# Design review: a minibinder against an ArsR-family regulator

An arginine projecting from a target helix is the most distinctive feature of this site, offering both a positive charge to pair with and a long stem to lie against. The target is an ArsR-family DNA-binding transcriptional regulator from Actinomycetes, and the binder is a helical miniprotein of 81 residues. All structures and changes in binding are computed, not measured.

Target sequence: MDILNGLPQAAELFKALGNESRLALLVLLDKQPLGVGALAEQAHMSQPLVSQHLRTLRAVGLVTSTRHGKEMIYQVADVHVAHVVADALIHVQESVDSYSLPHPHDDHRARQKEANNDN

Starting binder: SPLEELLKRAEKLSKEIREKLKKAKSDDEIYELYEEADAAFAEVFKLYSREDDEENRAILAQAMGYLDEAADKAQFVLENN

Predicted structure:
């Protein structure tokens, strides 16, 4: 497979992921499939806004939906989507911990907790 | 222009779906109308996401707006029917 042929499509996926509300919806859907009402409640968003974001996420292939009676239930499209989102969140948390405030003062004396994020 | 023709088709499809929703007699029929609007939205979105020209993006956004309204209406009717 020519990995460079997928770069435009991958760029579109990352553009869709570059939104805090859409990331929140993907985190919730990674835990379990949900409908618009449950997502709106758990994400503290209006139902119209959730529906709009879900339509965008479906359009790029990040979520899928199934019909359960009169309700549309949404889920993350595959495990790869879940991993990308989870890994990004883990990476940011590790970086934030590395720069957590207050930062230990470096006065040239050895500190036992230099490997700690409070150093 | 091809984008103005796309806009006209999106508006026409949205109107057709909304009229069919008024006459729909089953949940399956309402769901199929939802799928049609949603699929059309996805097709226009692919063009929008790659478009860099501001005027062209505005035309595509308007087309998506028509299709979003139709899909939202269909979903509302299905869930509250």
């Amino acid at each position: 497979m020519d990995i460079l042929n997928g770069l435009p499509q991958a760029a579109e996926l990352f553009k869709a992921l570059g939104n805090e509300s859409r990331l929140a919806l993907l985190v919730l859907l990674d835990k379990q499939p949900l409908g618009v009402g449950a997502l709106a409640e758990q994400a503290h968003m209006s139902q119209p806004l959730v529906s709009q974001h879900l339509r965008t996420l479906r359009a790029v292939g990040l979520v899928t939906s199934t019909r359960h009676g009169k309700e549309m239930i949404y889920q993350v499209a595959d495990v790869h989507v879940a991993h990308v989102v989870a890994d990004a969140l883990i990476h940011v948390q590790e970086s934030v911990d590395s720069y957590s405030l207050p930062h230990p003062h470096d006065d040239h004396r050895a500190r036992q907790k230099e490997a700690n994020n409070d150093n | 222009s091809p984008l103005e023709e796309l806009l006209k088709r999106a508006e026409k499809l949205s109107k057709e779906i909304r009229e069919k929703l008024k006459k729909a007699k089953s949940d399956d029929e309402i769901y199929e109308l939802y799928e049609e609007a949603d699929a059309a939205f996805a097709e226009v979105f692919k063009l929008y996401s790659r478009e860099d020209d501001e005027e062209n993006r505005a035309i595509l956004a308007q087309a998506m707006g028509y299709l979003d309204e139709a899909a939202d209406k269909a979903q509302f009717v299905l869930e509250n029917n």

The binder's second and third helices surround that arginine, Arg55. They reach toward target Glu12 at one end and the strands and loop bearing Arg67, Lys70 and Met72 at the other. Each variant edits the reference, meaning the best binder so far.

## 1. E35W, F41E, F45V

All three edits fall in helix 2. Phe41 rests against target Arg55, Phe45 covers target Thr56, Ala59 and Val60, and Glu35 has no consistent partner. Predicted affinity worsens sharply, and the reference stays. No reliable complex emerges. Lost aromatic packing is a plausible cause, though the edits cannot be separated.

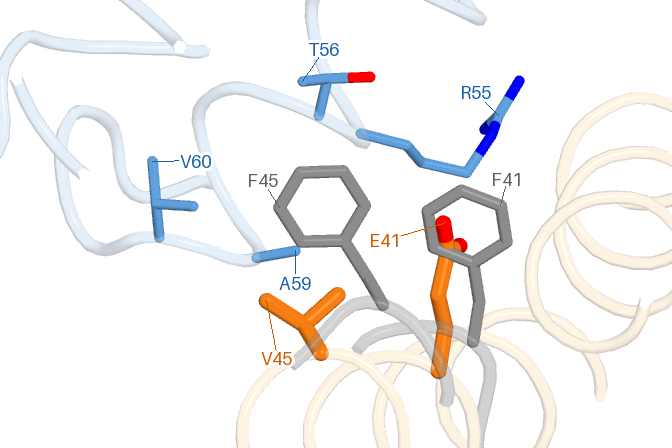
F45V and F41E near target Arg55, Thr56, Ala59 and Val60, with old side chains gray, new ones orange and target residues blue. These views use one predicted model apiece and draw its polar contacts as dashes; the discussion ignores those that don't recur across predictions.

## 2. D28E

Asp28 in helix 2 forms a salt bridge with target Arg67. The binder with D28E is predicted to be comparable to the reference and is not adopted. Glu28 keeps the bridge, and binder Asp72 adds a hydrogen bond to target Ser51. The flexible arginine probably accommodates either length of acid.

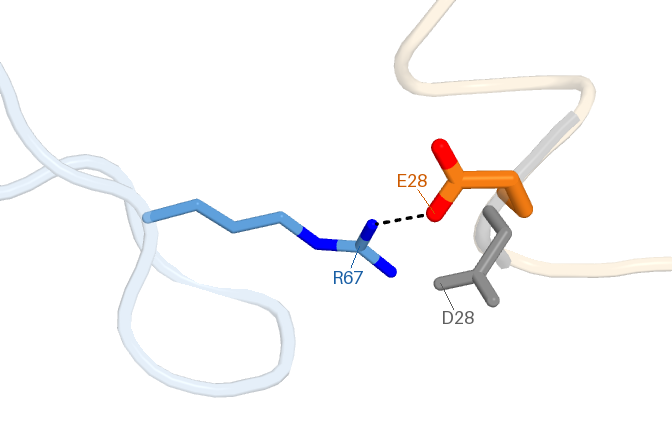
D28E beside target Arg67.

## 3. S49R, A71D

Ser49 in helix 2 hydrogen-bonds to target Glu12, while Ala71 in helix 3 sits against target Arg55. Following these edits, the binder is expected to bind more weakly, so neither is kept. Its placement is uncertain. Both new charges look complementary to their neighbors, but one or both side chains may fit poorly.

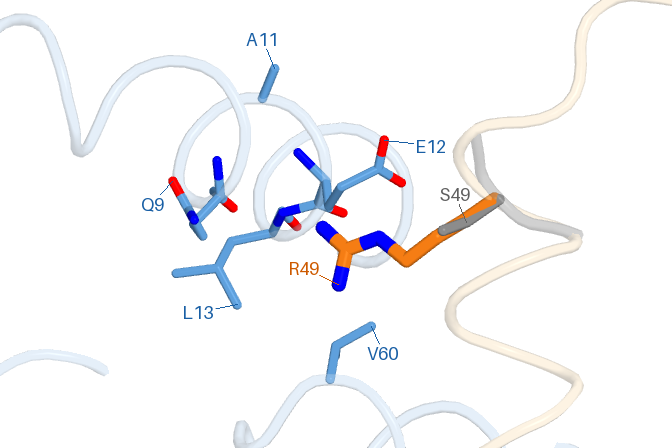
S49R laid onto the earlier design's pose, near target Gln9, Glu12, Leu13 and Val60.

## 4. Y31R, D68Y, E79D

Tyr31 in helix 2 lies against target Arg67 and Met72. In helix 3, Asp68 pairs with target Arg55, and Glu79 only grazes target Lys70, Glu71 and Met72. Predicted binding goes down steeply, and the reference holds. There is no dependable structure to inspect, but a positive charge beside Arg67 and the loss of an acid at Arg55 could both contribute.

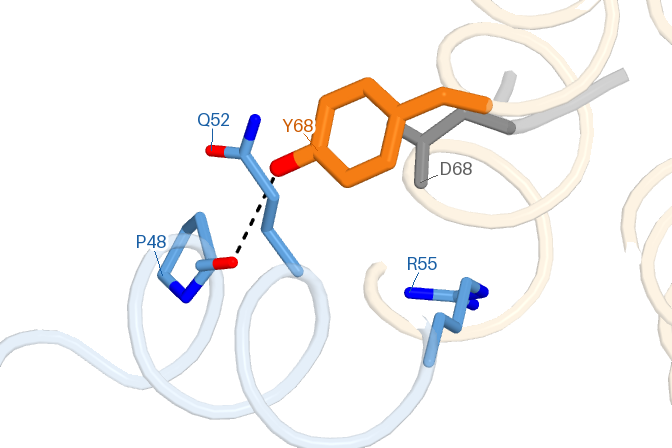
D68Y near target Pro48, Gln52 and Arg55.

## 5. S49N

This edit replaces only Ser49, the hydrogen-bond partner of target Glu12. The computed outcome, compared with the reference, is a large gain, and S49N is carried forward. Asn49 hydrogen-bonds to the backbone of Glu12, lies against target Lys15 and bonds to that lysine through its own backbone. Binder Arg50 also settles against Glu12. An amide reaches a little farther than a serine hydroxyl, which seems to suit this target helix.

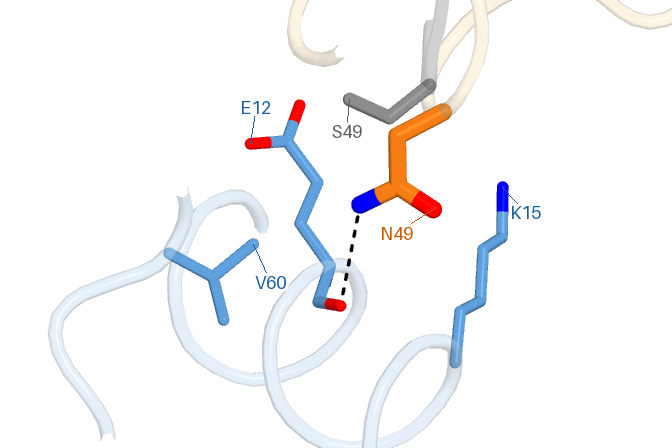
S49N with target Glu12, Lys15 and Val60.

## 6. E35R, A42K, L78M

In the new reference, Glu35 forms a salt bridge with target Arg58. Ala42, also in helix 2, touches target Ala59, and Leu78 in helix 3 touches target Lys70. Modelled affinity worsens greatly, and the edits are dropped. The binder finds no clear seat. Added positive charge near Arg58 may be repelled, while the effect of Met78 alone is unknown.

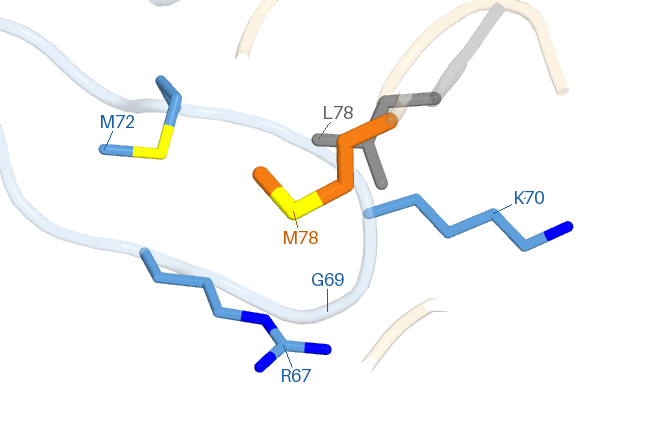
L78M near target Arg67, Gly69, Lys70 and Met72.

## 7. D68Q

Asp68 leans on target Gln52 and forms a salt bridge with target Arg55. The binder with D68Q is predicted to be weaker than the reference, which stays. Gln68 still touches Gln52 but loses the bridge, and binder Arg50 leaves target Glu12. A neutral polar group apparently cannot replace the charge here.

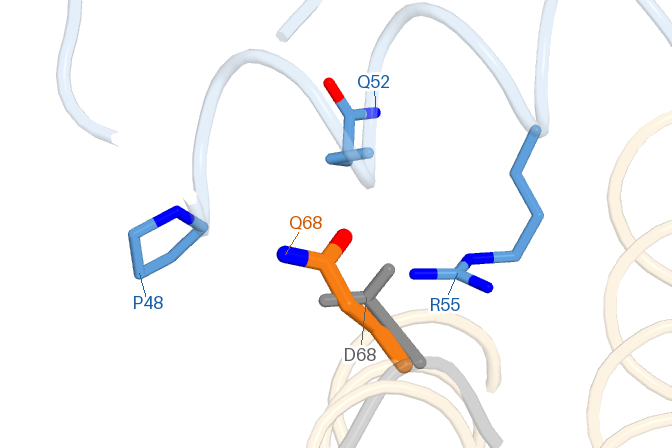
D68Q with target Pro48, Gln52 and Arg55.

## 8. F41M, D72K, Q75L

Phe41 rests on target Arg55, and Asp72 in helix 3 pairs with its charge. Nearby Gln75 brushes target Val36, Ser51, Met72 and Tyr74. Following these edits, the binder is expected to bind far more weakly, and none is kept. No trustworthy arrangement results. Charge reversal beside Arg55 is a likely factor, though it is not isolated.

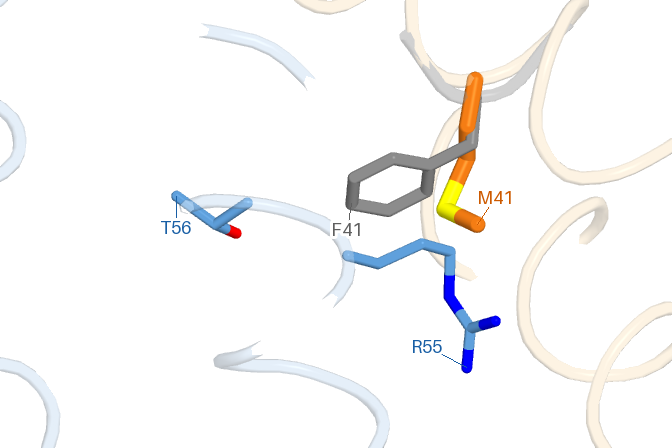
F41M laid onto the earlier design's pose, beside target Arg55 and Thr56.

## 9. Y34F, L78Y

Tyr34 in helix 2 touches target Met72 and hydrogen-bonds to target Tyr74, while Leu78 lies against target Lys70. Predicted binding goes up, and both edits enter the reference.

Phe34 gives up the hydrogen bond but stays on Met72. Tyr78 spreads across target Arg67, Lys70 and Met72, hydrogen-bonding to Arg67 and the backbone of Gly69. Binder Gln75 now meets Met72, and binder Glu79 meets target Lys70 and Glu71. A broad ring with a polar tip plausibly suits this strand-and-loop surface, although either edit could contribute.

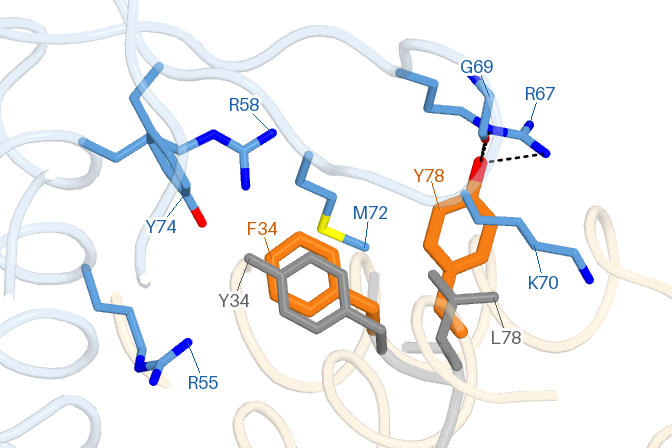
L78Y and Y34F among target Arg58, Arg67, Gly69, Lys70, Met72 and Tyr74.

## 10. D38E, F45Y, K73E

Asp38 in helix 2 forms salt bridges with target Arg55 and Arg58. Phe45 covers target Thr56, Ala59 and Val60, and Lys73 in helix 3 makes no lasting contact. The computed outcome against the reference is a gain, and all three edits are carried forward.

Glu38 and Tyr45 keep the same partners, and Glu73 remains unengaged. Binder Phe41 adds target Ala59, and Asn49 now lies against target Glu12, while Asp68 and Glu79 lose their packing with target Gln52 and Lys70, respectively. These shifts do not clearly explain the gain. A more negative binder may simply complement this basic site.

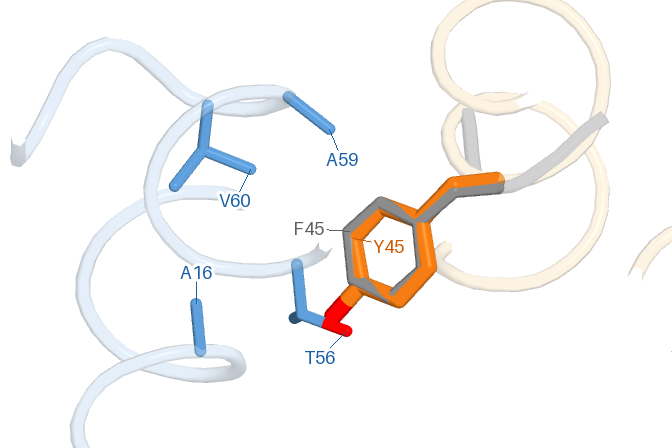
F45Y with target Ala16, Thr56, Ala59 and Val60.

## 11. A42W, N49W, Y78Q

Ala42 faces target Ala59, Asn49 engages target Glu12 and Lys15, and Tyr78 spans target Arg67, Gly69, Lys70 and Met72. Predicted affinity worsens sharply, leaving the reference unchanged. The bound geometry is unresolved. The tryptophans may crowd positions suited to smaller residues, and glutamine lacks the tyrosine's packing surface.

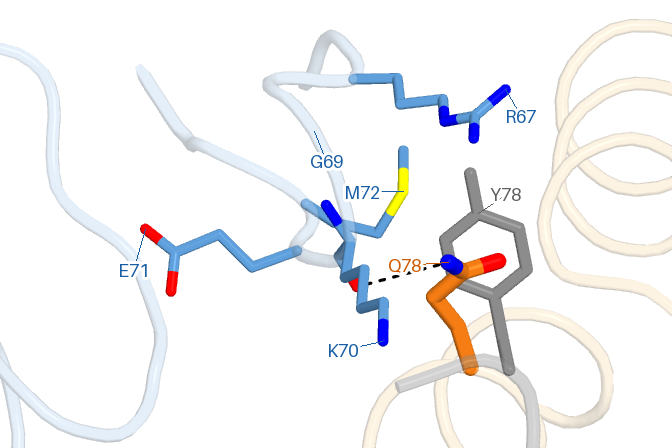
Y78Q near target Arg67, Gly69, Lys70, Glu71 and Met72.

## 12. D28N

Asp28 still pairs with target Arg67. The binder with D28N is modelled as comparable to the reference and is not adopted. Asn28 replaces the salt bridge with a hydrogen bond. Together with D28E, this suggests that a polar partner suffices here, charged or not.

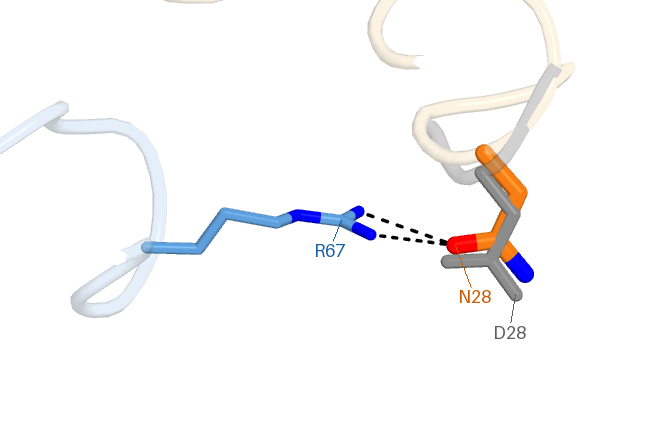
D28N beside target Arg67.

## 13. Y31F, F41K, N49E

Tyr31 contacts target Arg67 and Met72, Phe41 contacts target Arg55 and Ala59, and Asn49 contacts target Glu12 and Lys15. Following these edits, the binder is expected to bind much more weakly, and the reference stands. No convincing complex forms in the model. Like charges may be responsible, with Lys41 facing Arg55 and Glu49 facing Glu12.

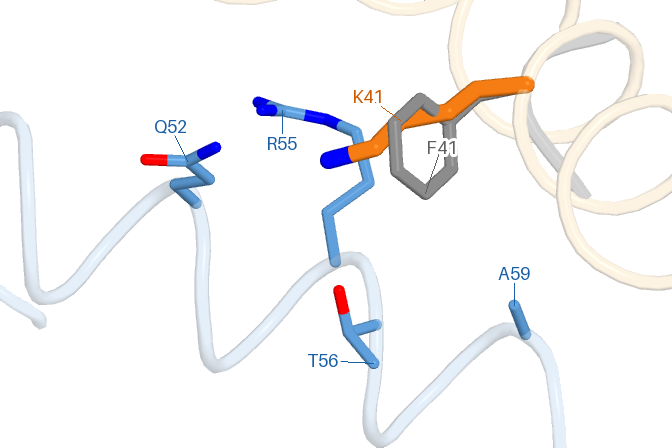
F41K laid onto the earlier design's pose, near target Gln52, Arg55, Thr56 and Ala59.

## 14. F34Y, E38D, Q75F

Phe34 and Gln75 both touch target Met72, while Glu38 bridges target Arg55 and Arg58. The first two edits restore starting residues. Predicted binding goes down, so the variant is set aside.

All three positions keep those contacts, and Tyr34 adds a hydrogen bond to Arg58. Despite some new contacts elsewhere, binder Asp28 and Glu35 lose their salt bridges, and Phe41 leaves target Ala59. The interface may be shifting unfavorably, but no single edit can be blamed.

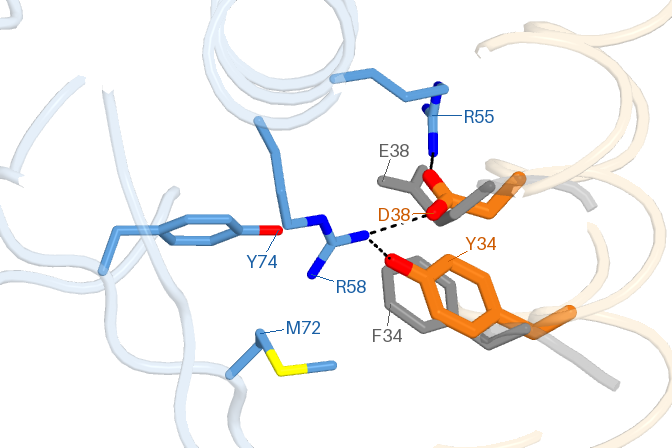
F34Y and E38D with target Arg55, Arg58, Met72 and Tyr74.

## 15. A42D

Ala42 sets its methyl group against target Ala59. The computed outcome for A42D, relative to the reference, is a loss, and alanine stays. Asp42 keeps that contact and gains a salt bridge to target Arg58, but binder Glu35 loses its own. Phe41 and Asn49 also lose packing with target Ala59 and Lys15, respectively. The new bridge seems merely to replace an existing one while placing charge against a nonpolar patch.

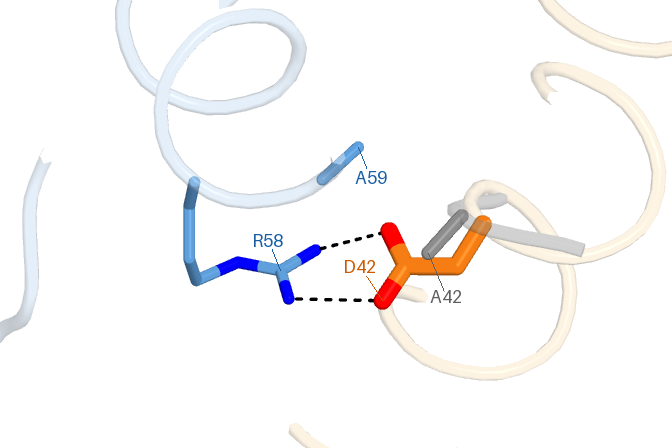
A42D beside target Arg58 and Ala59.

## 16. E79D

Glu79 lies along target Glu71 and hydrogen-bonds to the backbone of target Met72. With E79D, predicted affinity worsens, and the edit is not kept. Asp79 holds no stable contact, and target Lys70 loses its packing with binder Asp27 and its hydrogen bond with binder Asn81. Since the charge is unchanged, shorter reach is the likely cause.

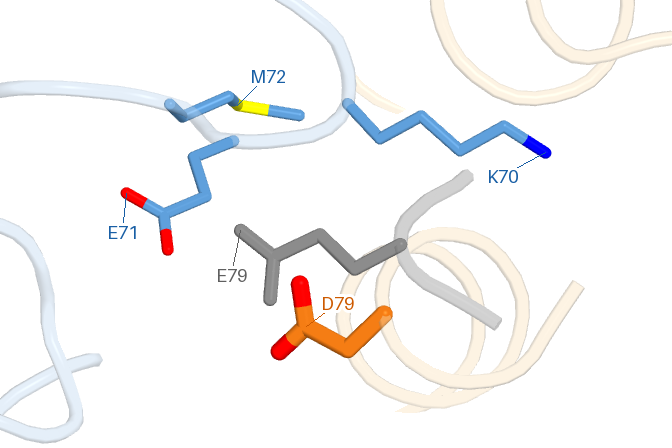
E79D near target Lys70, Glu71 and Met72.

## The best design and what this target wants

The best design comes from variant 10 and carries Y34F, D38E, F45Y, S49N, K73E and L78Y. It is predicted to bind far better than the starting binder, with a well-defined modelled interface.

Final binder: SPLEELLKRAEKLSKEIREKLKKAKSDDEIYELFEEAEAAFAEVYKLYNREDDEENRAILAQAMGYLDEAADEAQFVYENN

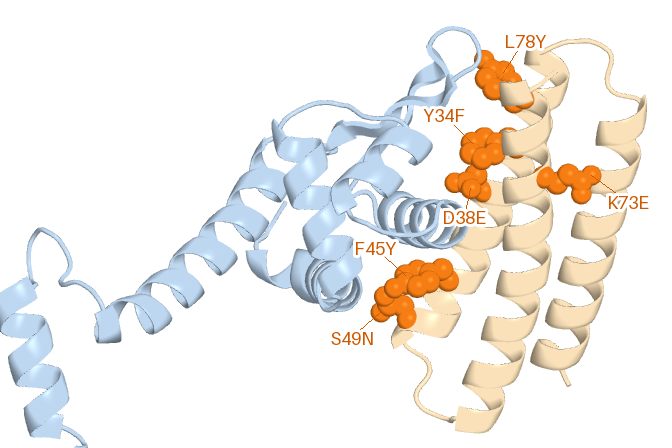
The final complex, with the target pale blue, the binder pale orange and side chains that differ from the start as orange spheres.

The predictions favor acids around target Arg55 and Arg58, supplied by binder Glu35, Glu38, Asp68 and Asp72, with the most direct evidence at position 68. Binder Phe41 and Ala71 lie against Arg55, while a small Ala42 and an aromatic Tyr45 cover the patch around target Ala59.

At one end, they favor asparagine at binder position 49 against target Glu12 and Lys15, the only single edit to give a large predicted gain. At the other, they favor aromatic rings at binder positions 31, 34 and 78 around target Met72, though that evidence comes from combined edits, and the reach of glutamate at 79. Binder position 28 accepts aspartate, glutamate or asparagine.

The predictions argue against neutralizing binder Asp68, shortening Glu79 or placing an acid at 42. Less directly, they disfavor positive charges facing the target's arginines and bulky residues at binder positions 42 and 49.